Target, an HD domain-containing protein from Brucella: MIDVMAMAFAIGAHAAIDQRRKYTGDPYIVHPRAVVKILRDHGINDPHVIGAAWLHDVVEDTQVTIEQIETTIGPRIGHMVSELTNVPLEFGNRRARLWENLRRSGFASPDSQNIKLADLIDNTRSIVQYDPKFAPKYLEEKADTIDVLTRAKPLLIETARKTLQAGWDQLKNKS

Starting design, a 66-residue minibinder: DDEEELLLMALEFVKFFAEPLAKKGNKKRLYRFKKDLLEEVKDSGDEDADDLDKEFSELFKDFLKR

A model of the two together, with the target as the first chain:
């Protein structure tokens, strides 16, 4: 039930601002849905982890705060979402934020690292397909990200590495 | 009892996001929200999925009349 509550909250938050996927124009919820499917395909079915996966972009992309999630959904899901939310623009320039977010990812809980890998897998497919000019930089950065996610489930790490390799292969064939 | 409280909280979440859309007359976003939410409830396999479907459908029916 906690996962269904989190899902309802996430769908509502993204719908309220009519958020769309950047490259396809699809409703944004297709992304957290895909992330949840990837987690379940890898044997990750804990309702709190699934709930956090539904919510993982809500703070980043909407006016919802970590405190609202902690108060209304619960502290465990709120903590995972906080680990998945990038530092604010006020933290520093783009380079400083990139390094701090990488460092934070490496210290994140195993559950949050699993969500981050599933997120990476879904995003990689979209970026390679729709933004091939940016894709090489993205793939390099995400290789570094996978390298710090040492607490995550090994099968999910393997899928993420294969997804990056498939991305490189696809870029090679397009040229 | 805990399940009843969670149901009520889920209804409050739906109201929280749907009510501003209804006040603005944004039926397209309301219908999208309803469609996406009910689809995921049905796919959840949750033991309360039928009750959630019923309660959420009634809630959207009211907002979509406005």
């Amino acid at each position: 039930m906690i996962d269904v509550m989190a899902m309802a909250f996430a769908i509502g938050a993204h719908a309220a601002i009519d958020q769309r996927r950047k490259y396809t124009g699809d409703p944004y919820i297709v992304h957290p849905r895909a992330v949840v499917k990837i987690l379940r395909d890898h044997g990750i079915n804990d309702p709190h982890v699934i709930g956090a996966a539904w919510l993982h972009d809500v703070v980043e992309d909407t006016q919802v705060t970590i405190e609202q999630i902690e108060t209304t959904i619960g502290p465990r899901i709120g903590h995972m979402v906080s680990e998945l939310t990038n530092v604010p623009l006020e933290f520093g320039n783009r380079r400083a934020r990139l390094w701090e977010n990488l460092r934070r990812s490496g210290f994140a809980s195993p559950d949050s690292q699993n969500i981050k890998l599933a997120d990476l897998i879904d995003n990689t497919r979209s970026i390679v397909q729709y933004d091939p000019k940016f894709a090489p930089k993205y793939l390099e950065e995400k290789a570094d990200t996978i390298d710090v996610l040492t607490r995550a489930k090994p099968l999910l790490i393997e899928t993420a590495r294969k997804t990056l390799q498939a991305g490189w292969d696809q870029l090679k064939n397009k040229s | 009892d805990d399940e009843e409280e969670l149901l009520l909280m889920a209804l409050e979440f739906v109201k929280f996001f749907a009510e501003p859309l209804a006040k603005k007359g944004n039926k397209k976003r309301l219908y999208r929200f309803k469609k996406d939410l009910l689809e995921e409830v049905k796919d959840s396999g949750d033991e309360d999925a039928d009750d959630l479907d019923k309660e959420f459908s009634e809630l959207f029916k009211d907002f979509l009349k406005r």

The site centers on a largely nonpolar target helix running from Ile2 to Ala16, bordered by charged residues such as Asp18, Arg20 and Arg33. The binder has three helices and meets this surface mainly with the first two. All structures and outcomes here are computed predictions of the interface, not measurements. Each variant carries substitutions in the binder and is compared with the reference, the best design so far.

Problem: What happens with alanine in place of Leu7 and phenylalanine in place of Glu40?

Solution: The pair is predicted to improve binding and becomes the reference. Glu40, on helix 2, formed a salt bridge with target Arg33 but also lay against nonpolar Met7, Ile11 and Trp54. Phenylalanine gives up the bridge, keeps those neighbors and adds target Ile29, plausibly suiting the patch better. Leu7 only grazed the target, but its substitution and a shift in pose may also contribute.

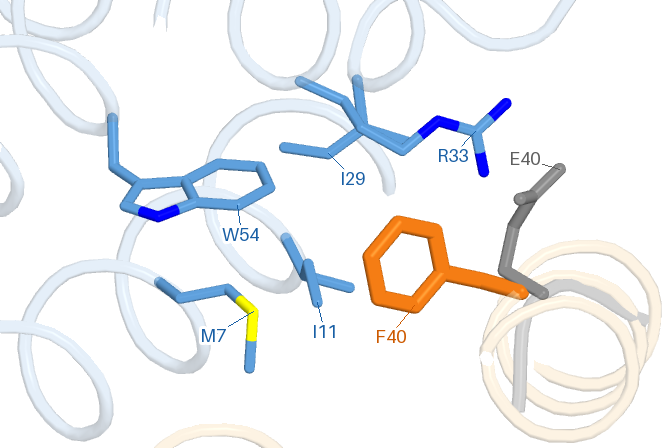
Phenylalanine in place of Glu40 near target Met7, Ile11, Ile29, Arg33 and Trp54, with the old binder overlaid on the new pose (old side chain gray, new orange, target residues blue). These views use one predicted model apiece and draw its polar contacts as dashes; the text goes by what most predictions agree on, which may be fewer bonds.

Problem: How do threonine in place of Arg29 and histidine in place of Asp36 fare?

Solution: The variant ranks far lower. In the reference, Arg29 rests against target Ile17, and Asp36 forms a salt bridge with target Arg20. The variant cannot be placed reliably on the target, so neither substitution can be singled out.

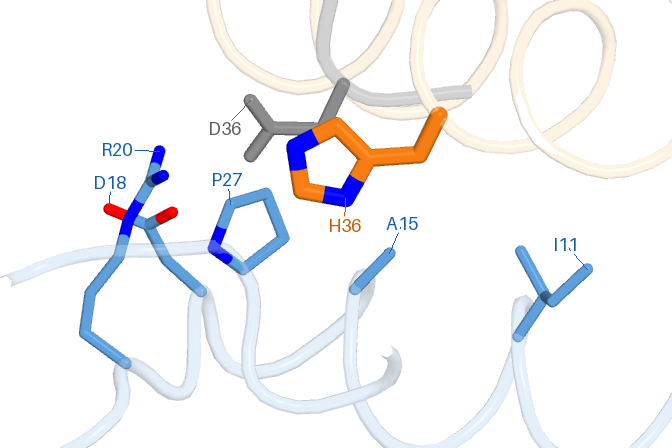
Histidine in place of Asp36, with target Asp18, Arg20 and Pro27.

Problem: What about isoleucine in place of Glu5 and arginine in place of Lys24?

Solution: This variant is inferior by the score. Neither helix 1 position touches the target consistently, before or after, and the contacts do not explain the decline.

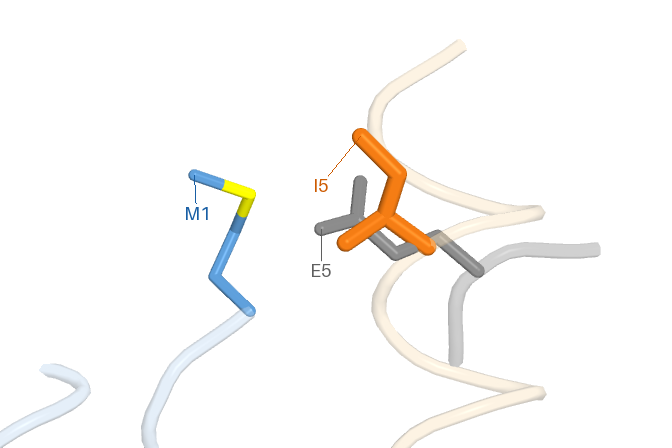
Isoleucine in place of Glu5, with target Met1.

Problem: What follows from methionine in place of Phe13, threonine in place of Phe17 and glutamine in place of Phe33?

Solution: Together they are predicted to impair binding severely, and no dependable pose emerges. In the reference, Phe13 covers target Met5, Phe9, Thr72 and Ile73, while Phe17 and Phe33 lie over target Gly12 and nearby alanines. Such small residues leave room for broad rings, so the variant probably strips out the nonpolar core of the interface.

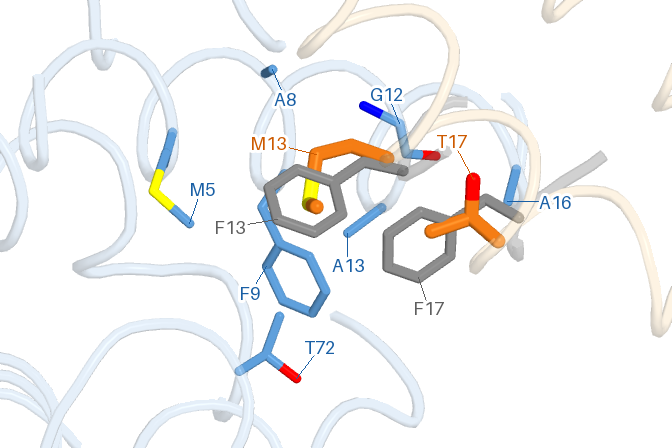
Methionine in place of Phe13 and threonine in place of Phe17, with target Met5, Phe9, Gly12 and Thr72.

Problem: What is the effect of glutamine in place of Met9 and threonine in place of Phe16?

Solution: The pair is computed to be strongly unfavorable. Glutamine still meets target Met5, but offers a polar amide to a greasy neighbor. Threonine loses Phe16's glancing contact with target Gln68, and contacts shift around the binder's remaining rings. Weaker nonpolar packing along helix 1 is a possible cause.

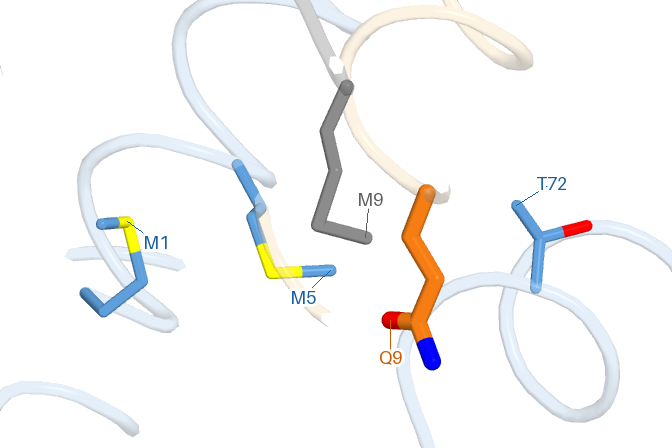
Glutamine in place of Met9, with target Met1, Met5 and Thr72.

Problem: How does the design respond to asparagine in place of Leu6, isoleucine in place of Asp36 and arginine in place of Asp48?

Solution: It ranks higher, and all three substitutions carry forward. Ile36 gives up the salt bridge to target Arg20, but removes a negative charge near target Asp18 and lies against Ile11 and Pro27. Arg48, on helix 3, reaches target Met1, while Asn6 keeps leucine's contacts with target Met1 and Met5. The nonpolar fit at position 36 is a plausible contributor, though it is not isolated.

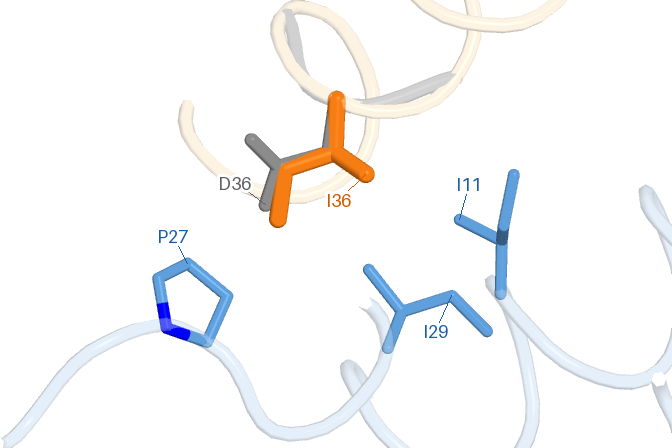
Isoleucine in place of Asp36 near target Ile11, Pro27 and Ile29, with the old binder overlaid on the new pose.

Problem: What comes of threonine in place of Asn6, methionine in place of Leu37 and tyrosine in place of Glu39?

Solution: The score finds this variant far inferior. Position 6 loses target Met1, position 37 loses target Ala8, and position 39 no longer brushes target Arg33. Binder Phe40 also slips off target Met7. These scattered losses may outweigh a new salt bridge from binder Asp43 to target Arg33.

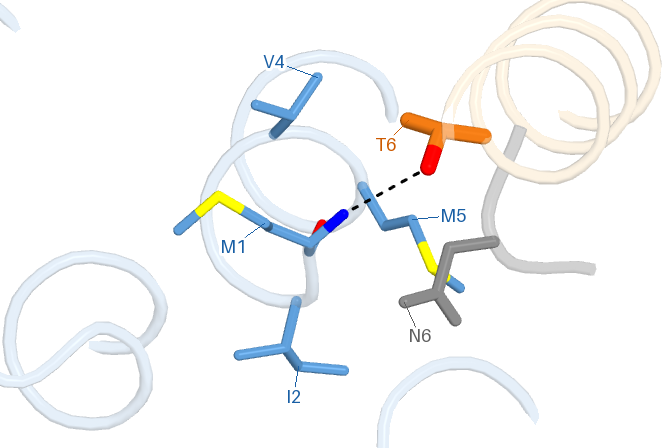
Threonine in place of Asn6, with target Met1, Val4 and Met5.

Problem: What does glutamate in place of Asp43 do?

Solution: This substitution is predicted to improve binding and joins the reference. Asp43, on helix 2, had no lasting contact with the target, whereas glutamate forms a salt bridge with target Arg33. The charge is unchanged, so the extra methylene probably helps by bringing the carboxylate within easier reach.

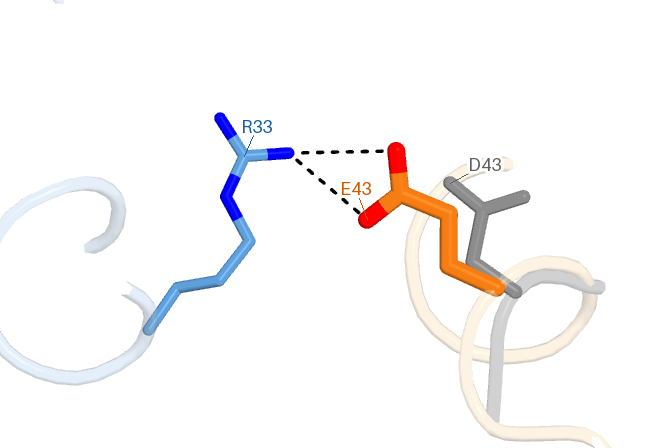
Glutamate in place of Asp43, with target Arg33.

Problem: What happens with glycine in place of Phe13 and alanine in place of Leu52?

Solution: The combination ranks much lower. Glycine only skims target Phe9 and Thr72 and loses Met5 and Ile73, while Ala52 no longer reaches target Met1. Both substitutions remove nonpolar surface, and glycine also tends to destabilize helices, so several causes are possible.

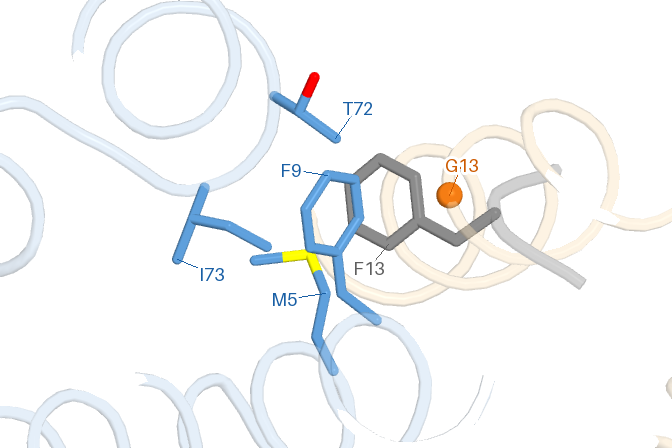
Glycine in place of Phe13, with target Met5, Phe9, Thr72 and Ile73.

Problem: How do aspartate in place of Glu3 and isoleucine in place of Leu21 compare?

Solution: They are computed to be favorable and are both kept. Each retains its partner, target Met1 for position 3 and target Ala16 for position 21. Elsewhere, binder Ala10 meets target Met5, and binder Arg29 gains a hydrogen bond to the backbone of target Ala15. The benefit may therefore come from a subtle reseating.

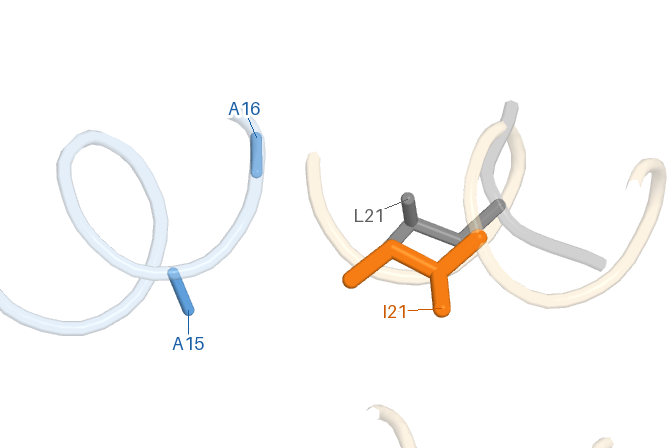
Isoleucine in place of Leu21, with target Ala15 and Ala16.

Problem: What is the result of serine in place of Arg29?

Solution: Serine is predicted to impair binding sharply, leaving the pose uncertain. Arg29 hydrogen-bonds to the backbone of target Ala15 and Ala16 and lies against Asp18. A positive side chain suits the exposed carbonyls at the end of a helix, and serine, short and neutral, probably cannot take over that role.

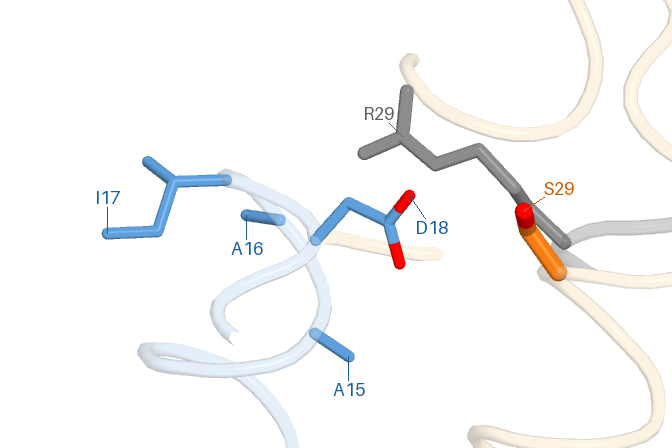
Serine in place of Arg29 near target Ala15, Ala16 and Asp18, with the variant overlaid on the earlier design's pose.

Problem: What about methionine in place of Phe17?

Solution: The substitution is computed to be highly unfavorable, and the binder has no reliable placement. Phe17 spans target Phe9, Gly12, Ala13 and Val64. Methionine is also nonpolar, which suggests that this shallow surface needs the flat, rigid shape of a ring.

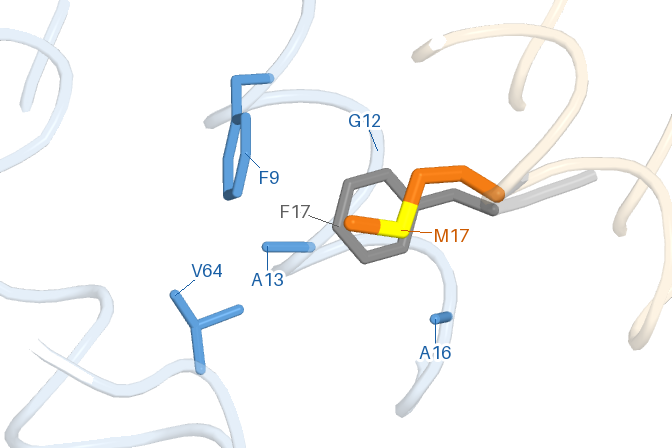
Methionine in place of Phe17, with target Phe9, Gly12, Ala13 and Val64.

Problem: How do valine in place of Ala7, tyrosine in place of Phe40 and phenylalanine in place of Leu52 fare?

Solution: The variant is markedly inferior by the score. Tyr40 keeps phenylalanine's neighbors and adds a hydrogen bond to target Arg33, but binder Glu39 loses its salt bridge to that arginine. Phe52 trades target Met1 for Val4, and Val7 and binder Asp3 also lose touch with Met1. Competition for Arg33 or looser packing around Met1 could be responsible.

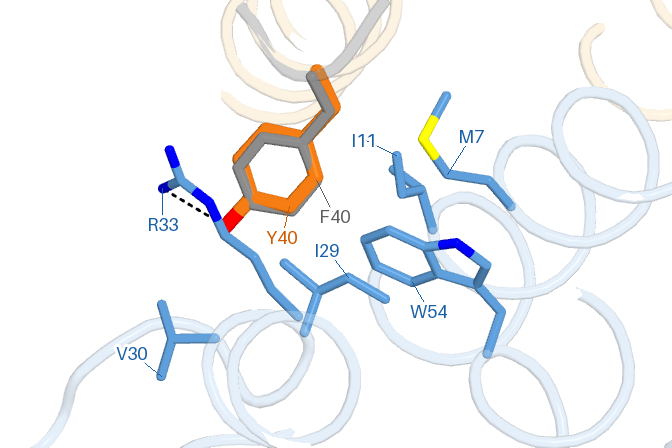
Tyrosine in place of Phe40, with target Met7, Ile11, Arg33 and Trp54.

Problem: What follows from glutamate in place of Arg32 and leucine in place of Val41?

Solution: The variant ranks higher and becomes the reference. Arg32 paired with target Asp18 while sitting near the like charge of Arg20. Glutamate reverses this, pairing with Arg20 while sitting near Asp18. Leu41 lightly touches target Val4 as well as Met7. Arg20 may be the better partner, but the contacts do not settle which substitution helps.

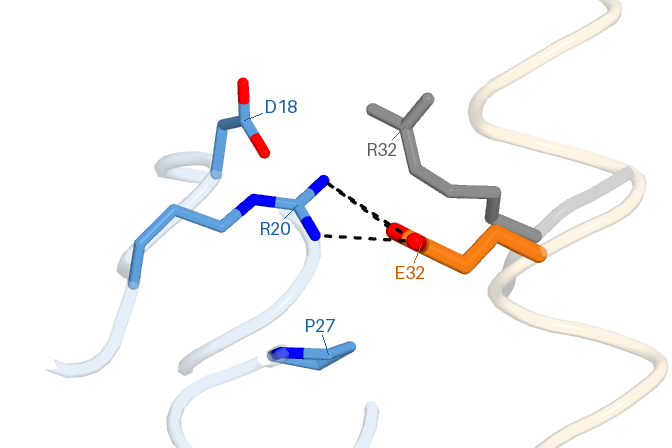
Glutamate in place of Arg32, with target Asp18, Arg20 and Pro27.

Problem: What is the effect of asparagine in place of Arg29, alanine in place of Glu39 and tyrosine in place of Leu52?

Solution: Binding is predicted to be greatly impaired, with no trustworthy pose. The variant removes the side chains that bond to the backbone of target Ala15, pair with target Arg33 and rest on target Met1, respectively. Given the serine result, losing Arg29 may be explanation enough.

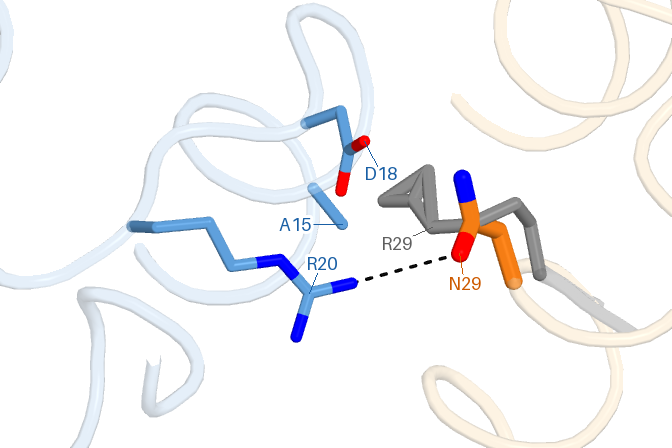
Asparagine in place of Arg29, with target Ala15, Asp18 and Arg20.

Problem: What does methionine in place of Arg48 do?

Solution: The variant ranks about level with the reference, which stays unchanged. Arginine lies against target Met1 and methionine only grazes it, suggesting that this peripheral contact matters little.

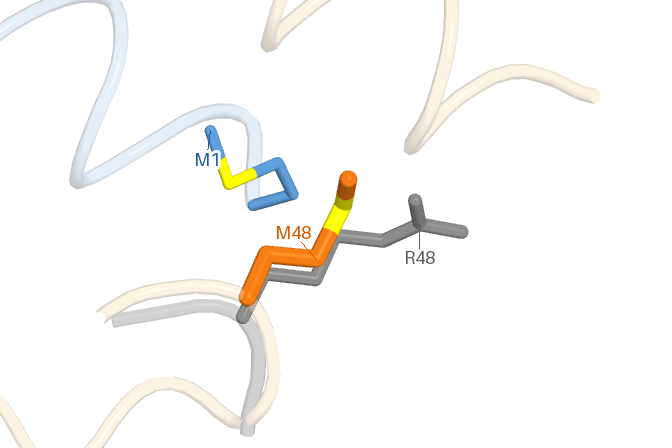
Methionine in place of Arg48, with target Met1.

The best design overall is the variant that introduces Glu32 and Leu41. It ranks far higher than the starting design, and its interface is predicted with confidence.

Final sequence: DDDEENALMALEFVKFFAEPIAKKGNKKRLYEFKKILLEFLKESGDERADDLDKEFSELFKDFLKR

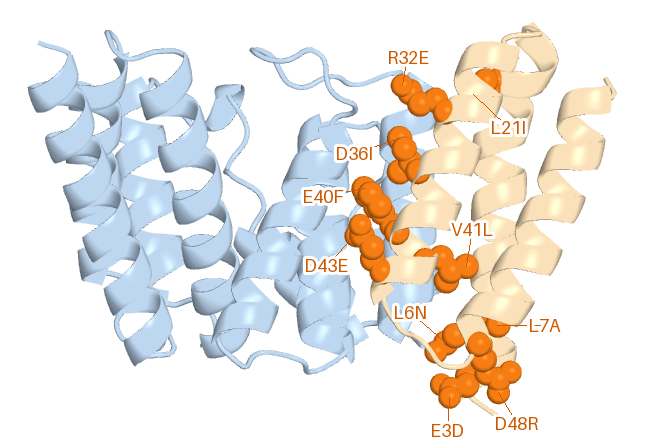
The final complex, with the target pale blue, the binder pale orange and side chains that differ from the start as orange spheres.

The predictions favor a nonpolar core: binder Phe13 over target Met5, Phe9, Thr72 and Ile73, with binder Phe17 and Phe33 flanking target Gly12. Higher-ranking designs extend it with Ile36 and Phe40 around target Ile11, although both arrive alongside other substitutions.

At the rim, they favor long charged side chains. The clearest evidence supports binder Arg29 at the target backbone near Ala15 and binder Glu43 opposite target Arg33. Binder Glu39 also pairs with that arginine, and Glu32 with target Arg20, though neither is tested alone.

The predictions argue against shortening Arg29 or exchanging the ring of Phe17 for a flexible chain. Variants that replace binder Met9, Phe13, Leu37 or Leu52 also rank much lower, always with other substitutions present, so these nonpolar side chains are safest left in place.